Minibinder design against a bacterial STAS domain-containing protein

The target is a STAS domain-containing protein from bacteria.

Target sequence: MLRITITTRPEGVTVALEGRLAGPWVDELARCWKALTVTQDARAVCVELDAVTFIDAAGKALLGTMHEQGVALAASGCMTRAILEEIREH

Starting minibinder sequence: MPDPSLTLEILIAELAADGYEITTTREGDDSPPVRYELRKNGKTLIEVPPIHPDDAQYAEILRRFARELEKAAA

A model of the two together, with the target as the first chain:
Amino acid sequence: MLRITITTRPEGVTVALEGRLAGPWVDELARCWKALTVTQDARAVCVELDAVTFIDAAGKALLGTMHEQGVALAASGCMTRAILEEIREH
Amino acid sequence: MPDPSLTLEILIAELAADGYEITTTREGDDSPPVRYELRKNGKTLIEVPPIHPDDAQYAEILRRFARELEKAAA
Repeated sequence: MLRITITTRPEGVTVALEGRLAGPWVDELARCWKALTVTQDARAVCVELDAVTFIDAAGKALLGTMHEQGVALAASGCMTRAILEEIREH
Repeated sequence: MPDPSLTLEILIAELAADGYEITTTREGDDSPPVRYELRKNGKTLIEVPPIHPDDAQYAEILRRFARELEKAAA
């Protein structure tokens, strides 16, 4: 199960993920991201990972692609920072 | 109707440019219903309980958001 909360403000967009980014939820996040690219510069988008408990290979690939396009990935917990470092090495 | 999620995304961006904060929440099973909230100056103006984007409730969300955008232009 995943919760995706997207908050759009004048200064940018925050995408908060809670739970497991895996399976069909990776497709849901991809659809959300595709929609955001219509109106948003990737540099204005930040994905918050601190409430994520698991990410599968497809989820890591999607986050890596978003990061390569300019999306900020934020994590402060030990487990989520390790995942973030793995994604950033691409 | 043209892709209604794209239409709503454009309205959300236009409202944000006028100082609104728009929150969408997806939770639950695959292809979950979406909850919407429109806020300005710390006050919730529109709150829509989780709905699927395939019916008349979605059109009502578009109308309500468009009306708020019209108020911002006036």

No binding measurements enter this account; every structure and every effect is a prediction.

The first variant is A16E. In the starting sequence, which serves as the working design, A16 lies in the binder's first helix and rests against the target's T8 and R9. The mutation is expected to reduce affinity sharply, and it is dropped. No reliable bound arrangement emerges for the variant. Glutamate might seem a good partner for the nearby arginine, but a space that suits a methyl group probably cannot take a long, charged side chain.

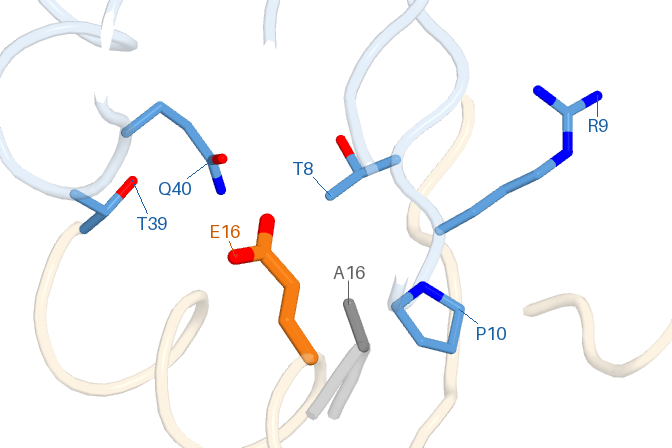
A16E laid onto the working design's pose near target T8, R9, P10, T39 and Q40, with the old side chain gray, the new one orange and target residues blue. Each close-up shows one of several predicted models, with close polar atoms joined by dashes; a bond that most other predictions lack is treated as absent in the text.

D29E lengthens an acidic residue in a binder loop that only grazes the target's W25. Predicted affinity is essentially unchanged, so D29 stays. The glutamate is just as marginal a neighbor of W25, and an extra methylene at this peripheral site seems to matter little.

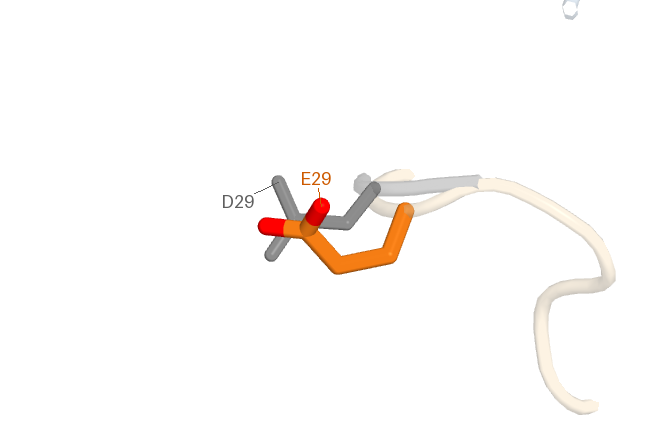
Close-up of D29E, with no target residue near enough to be drawn.

E27F alters the binder's first strand, where E27 lies against the target's R3 and forms a salt bridge with it. No appreciable change in affinity is expected, and the working design keeps E27. The phenylalanine gives up the salt bridge but spreads across target M1, L2 and R3. The broader contact plausibly makes up for the lost charge pair.

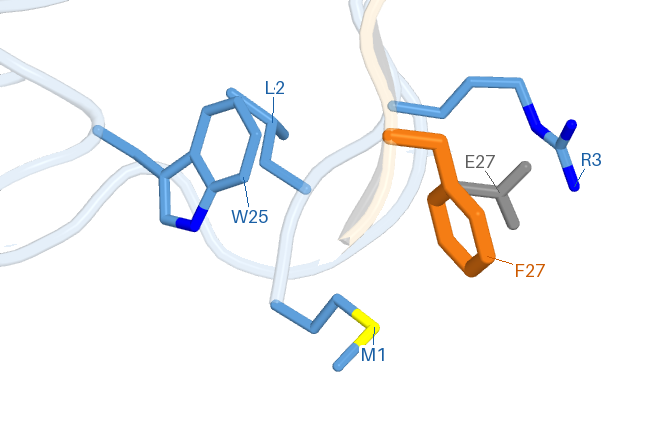
E27F with target M1, L2, R3 and W25.

E9F puts an aromatic ring in the binder's first helix, where E9 touches the target's helical residue A35. A large reduction in affinity is expected, and the variant is set aside. F9 still touches A35. Elsewhere, binder R26 gains contact with target W25, and binder G28 forms a backbone hydrogen bond with target L2. These contacts do not explain the loss, though a rigid, bulky ring may be hard to accommodate between the helices.

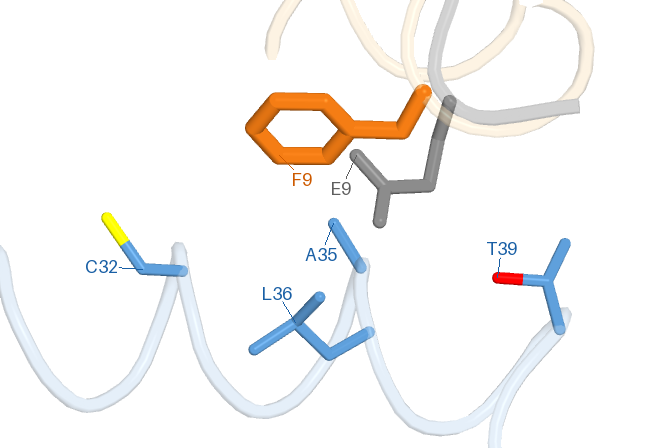
E9F with target C32, A35, L36 and T39.

The next variant, I10K, replaces a helix residue that leans on the target's T39. Affinity is expected to stay about where it is, and the mutation is not adopted. The lysine only brushes T39, which suggests that the isoleucine's contact contributes little.

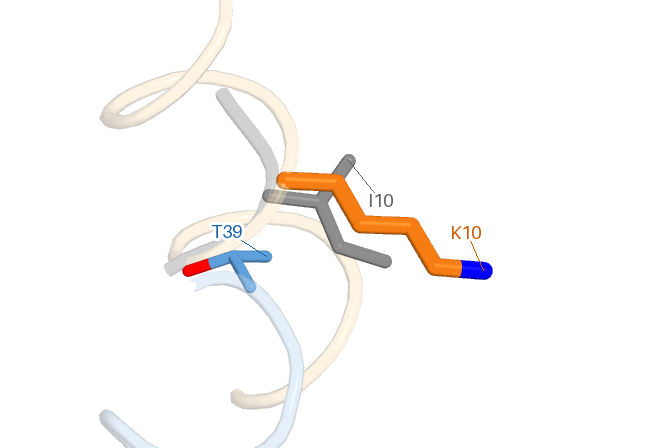
I10K beside target T39.

E9S/I22T/D29L changes the binder's helix, strand and loop together. E9 touches target A35, I22 forms a backbone hydrogen bond with target T8, and D29 skims target W25. The combination has little effect on predicted affinity and is not carried forward. S9 makes only a faint contact with target T39, T22 preserves the backbone bond, and L29 settles against target P24 and W25. Binder E27 picks up target M1, while binder R26 loses its contact and salt bridge with target E28, and binder D30 leaves target P24. Gains and losses may cancel, but the individual effects cannot be separated.

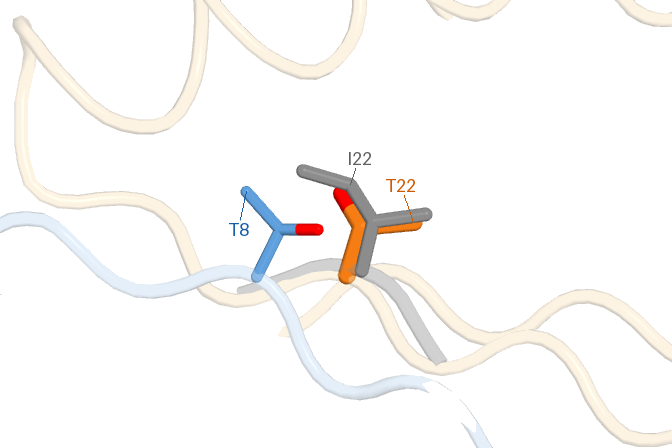
The I22T mutation of this variant, with target T8.

E9Q removes the charge from the binder glutamate that meets target A35, while keeping its length. The expected effect on affinity is negligible, so E9 remains. The glutamine holds the A35 contact and adds a hydrogen bond to target T39, with no evident benefit. Taken with the serine and phenylalanine variants, this suggests that position 9 can do without its charge but is poorly suited to a large ring.

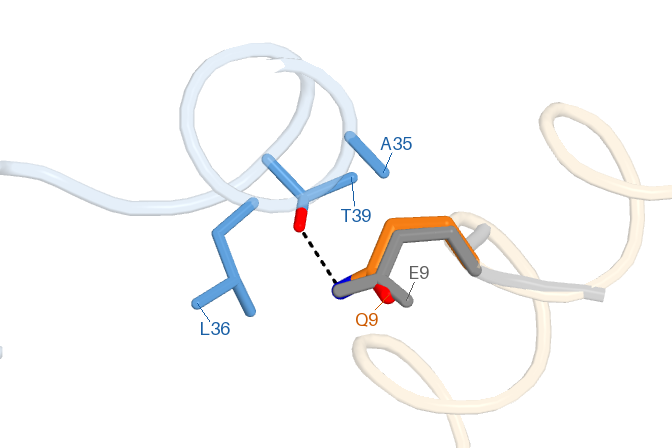
E9Q with target A35, L36 and T39.

G19D adds a side chain in the loop between the binder's first helix and first strand, where G19 lightly touches the target's P10. It is expected to reduce affinity severely and is discarded. The variant cannot be placed on the target with confidence. The turn may need a backbone conformation that glycine adopts easily, or the aspartate may be repelled by the target's nearby E11.

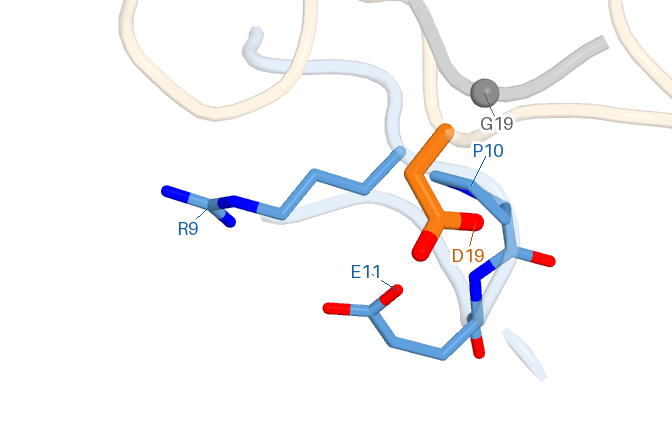
G19D laid onto the working design's pose, with target R9, P10 and E11.

In E21F, the residue replaced is a binder strand glutamate that lies across the target's T7 and R9 and forms a salt bridge with R9. Expected affinity falls steeply, and E21 is retained. No dependable complex is predicted. Phenylalanine cannot pair with the arginine's charge, so a likely reading is that this salt bridge helps hold the strand in place, and matters more than the one at binder position 27.

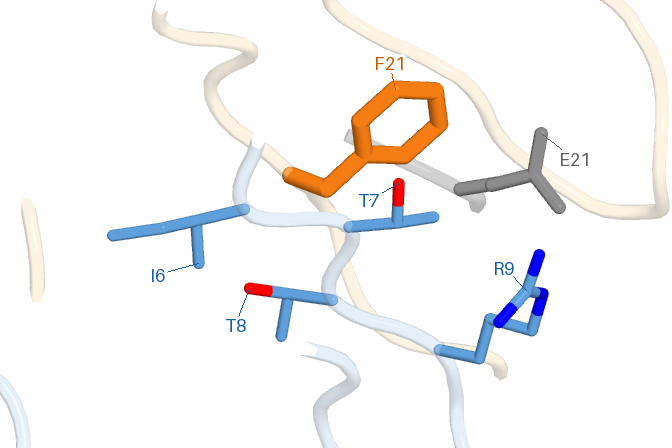
E21F laid onto the working design's pose, with target I6, T7, T8 and R9.

A16G/Y20F/G28S involves binder A16, which rests on target T8 and R9, and two binder loop residues with only glancing contacts: Y20 with target T8, R9 and P10, and G28 with target M1, L2 and W25. Together the mutations are expected to reduce affinity greatly, and none is kept. The binder's placement becomes uncertain. Glycine at 16 removes a contacting methyl group and may loosen the helix, but the lost tyrosine hydroxyl or a less flexible loop at 28 could also be responsible.

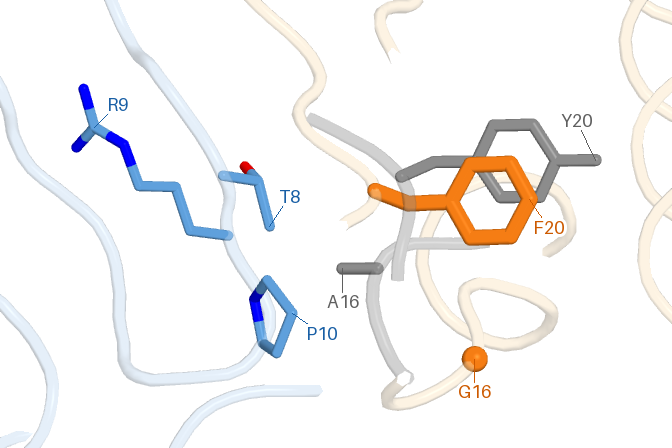
Y20F and A16G laid onto the working design's pose, with target T8, R9 and P10.

I10L swaps the binder isoleucine that contacts target T39 for its isomer. This is expected to leave affinity much the same, and the working design is unchanged. Like the lysine before it, leucine hardly reaches T39. Since both a charged and a hydrophobic replacement are tolerated, position 10 appears to be incidental to the interface.

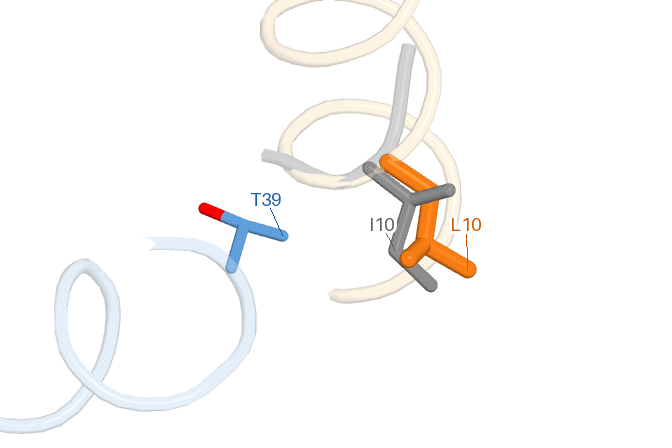
I10L beside target T39.

All the mutations of E9Q/I12P/A16G fall in the binder's first helix, where E9 meets target A35, I12 meets T8, and A16 meets T8 and R9. A major loss of affinity is expected, so the variant goes no further. Q9 now only skims target T8, A35, L36, T39 and Q40, while P12 lies against target T8, R9 and P10. G16 makes no consistent contact, and binder A13 loses target T39. E9Q is neutral alone, which points toward the proline, the glycine or both. Each tends to destabilize a helix, and the rearranged contacts fit that explanation.

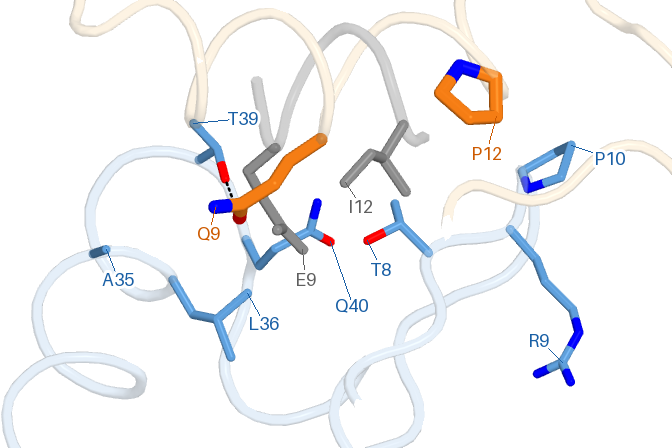
E9Q and I12P with the old binder laid onto the new pose, showing target T8, R9, P10, A35, L36, T39 and Q40.

R26M replaces a binder strand residue with several roles. The backbone of R26 hydrogen-bonds to that of target I4, and the residue lies against target E28 and C32, forming a salt bridge with E28. The mutation is expected to reduce affinity substantially and is rejected. The binder takes a different pose, in which M26 pairs its backbone with target L2, touches target P24, W25 and E28, and makes a backbone hydrogen bond to W25. Arginine probably helps set the alignment of the strands. Its salt bridge is unlikely to be the whole reason, because E9S/I22T/D29L loses that bridge with no net predicted cost.

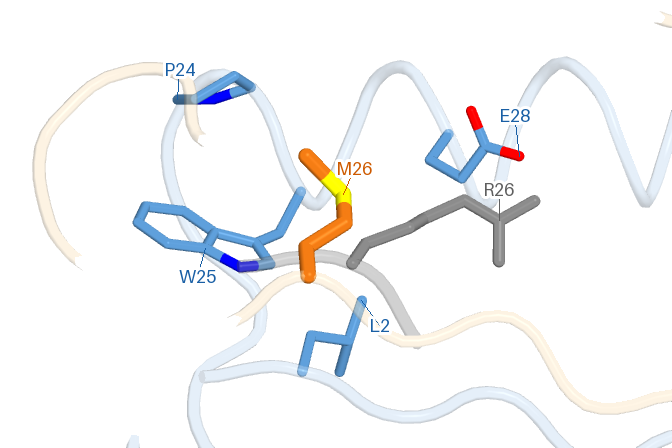
R26M with the old binder laid onto the new pose, showing target L2, P24, W25 and E28.

S5K/T24V/D29E combines mutations at binder S5, a helix residue with no persistent target contact, T24, whose backbone hydrogen-bonds to that of target I6, and D29, which grazes target W25. This variant is expected to enhance affinity, and it becomes the working design. K5 remains out of steady contact, V24 keeps the backbone bond, and E29 still only grazes W25. Binder T23 loses its hydrogen bond to target T7. The contacts therefore offer no clear explanation. Valine favors strand structure and may suit the hydrophobic surroundings of I6 better than threonine does. D29E is neutral on its own, but neither S5K nor T24V is tested alone, so the gain belongs to the set.

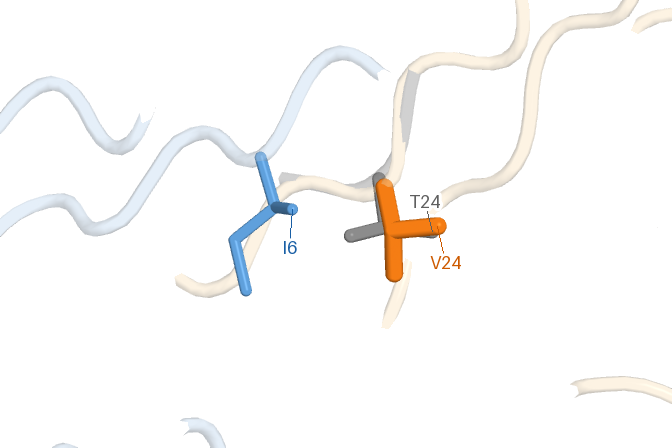
The T24V mutation of this variant, with target I6.

P32V is made on the new working design, in which the binder's loop residue P32 sits against the target's W25 and E28. It is expected to reduce affinity, and the proline stays. Valine touches the same target residues, so the contacts alone do not account for the drop. Proline may hold the loop in a useful shape, and its ring may fit the tryptophan better than a branched side chain.

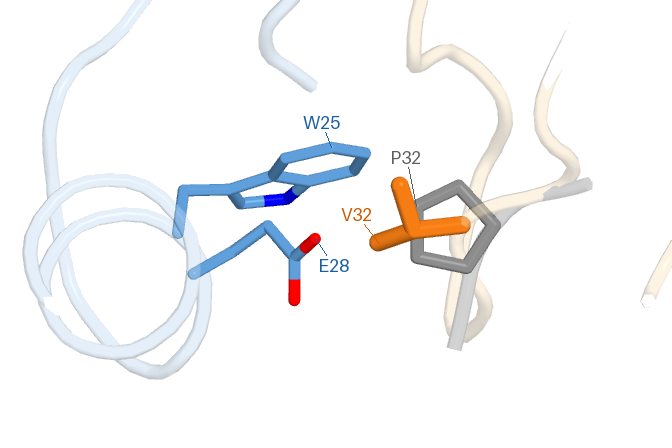
P32V with target W25 and E28.

L6V/E21M/R26Q shortens binder L6, which contacts target V38, and removes the charges of binder E21 and R26. E21 lies on target T7 and R9 with a salt bridge to R9, and R26 engages target I4, E28 and C32 with a salt bridge to E28. Predicted affinity is far lower, and the working design stands. The variant has no convincing bound pose. This agrees with the separate replacements at 21 and 26, although the share of each mutation, including L6V, is unknown.

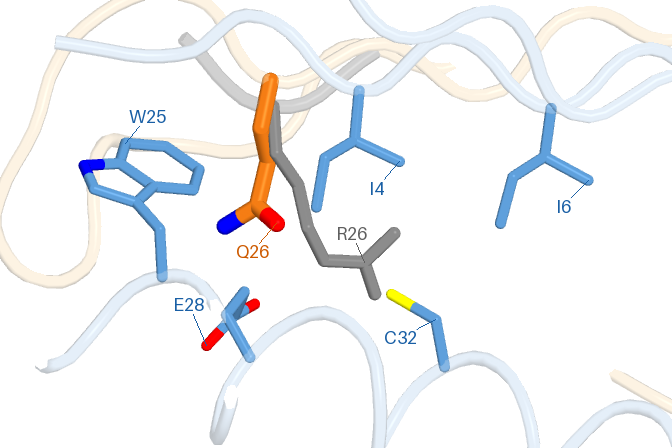
R26Q laid onto the working design's pose, with target I4, I6, W25, E28 and C32.

M1G removes the side chain of the binder's first residue, which has no lasting contact with the target. Affinity is expected to be enhanced, and the mutation joins the working design. G1 has no lasting contact either, so the interface does not explain the result. Removing an exposed hydrophobic group from the terminus could help indirectly, but that is conjecture.

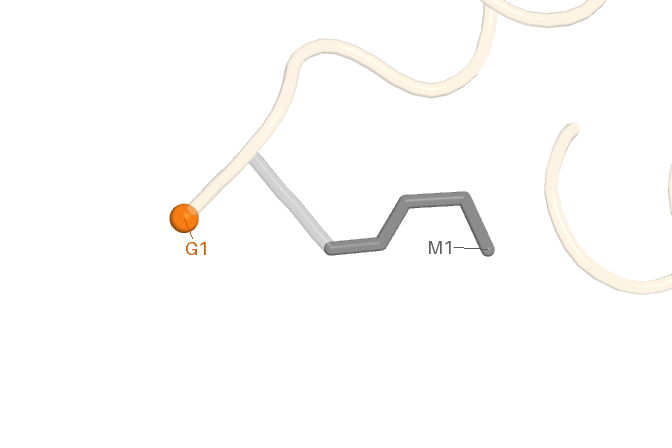
M1G with the old binder laid onto the new pose, and no target residue near enough to be drawn.

The best design overall carries M1G/S5K/T24V/D29E. Its interface is predicted with confidence, and its expected affinity is much higher than that of the starting design.

Final sequence: GPDPKLTLEILIAELAADGYEITVTREGEDSPPVRYELRKNGKTLIEVPPIHPDDAQYAEILRRFARELEKAAA

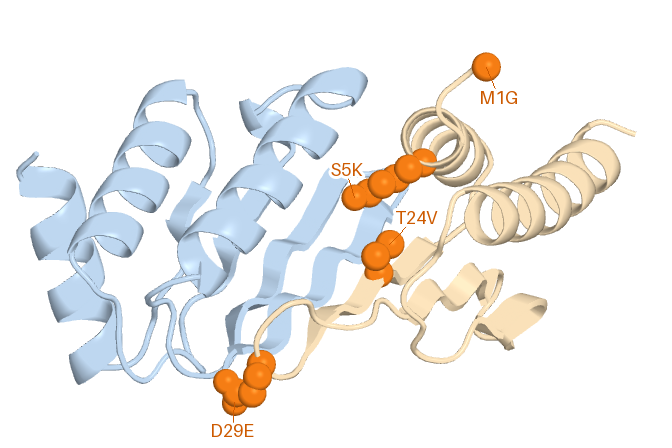
The final complex, with the target pale blue, the binder pale orange and the side chains that differ from the start shown as orange spheres.

The predictions favor a binder that pairs a strand with the target's N-terminal strand, through backbone hydrogen bonds from binder I22 to target T8, V24 to I6, and R26 to I4. They favor an acidic side chain at binder position 21, facing target R9, and arginine at 26, reaching target E28 and C32. Valine at 24 is worth keeping along with the mutations that accompany it. Position 27 accepts either glutamate or phenylalanine against target R3, and proline is preferred to valine at 32, beside target W25 and E28.

The binder's first helix supplies the rest of the interface, with L6 on target V38, E9 on A35, A13 on T39, and I12 and A16 around T8 and R9. Here the predictions favor a small alanine at 16, a polar residue of modest size at 9, and glycine at 19 in the following turn. Binder positions 10 and 29 tolerate the replacements tried. The changes to avoid are an aromatic ring at 9, glutamate at 16, aspartate at 19, uncharged replacements at 21 or 26, and probably proline or glycine within the contacting helix. An added contact is not enough to raise predicted affinity, and the gains seen here come with the main contacts left intact.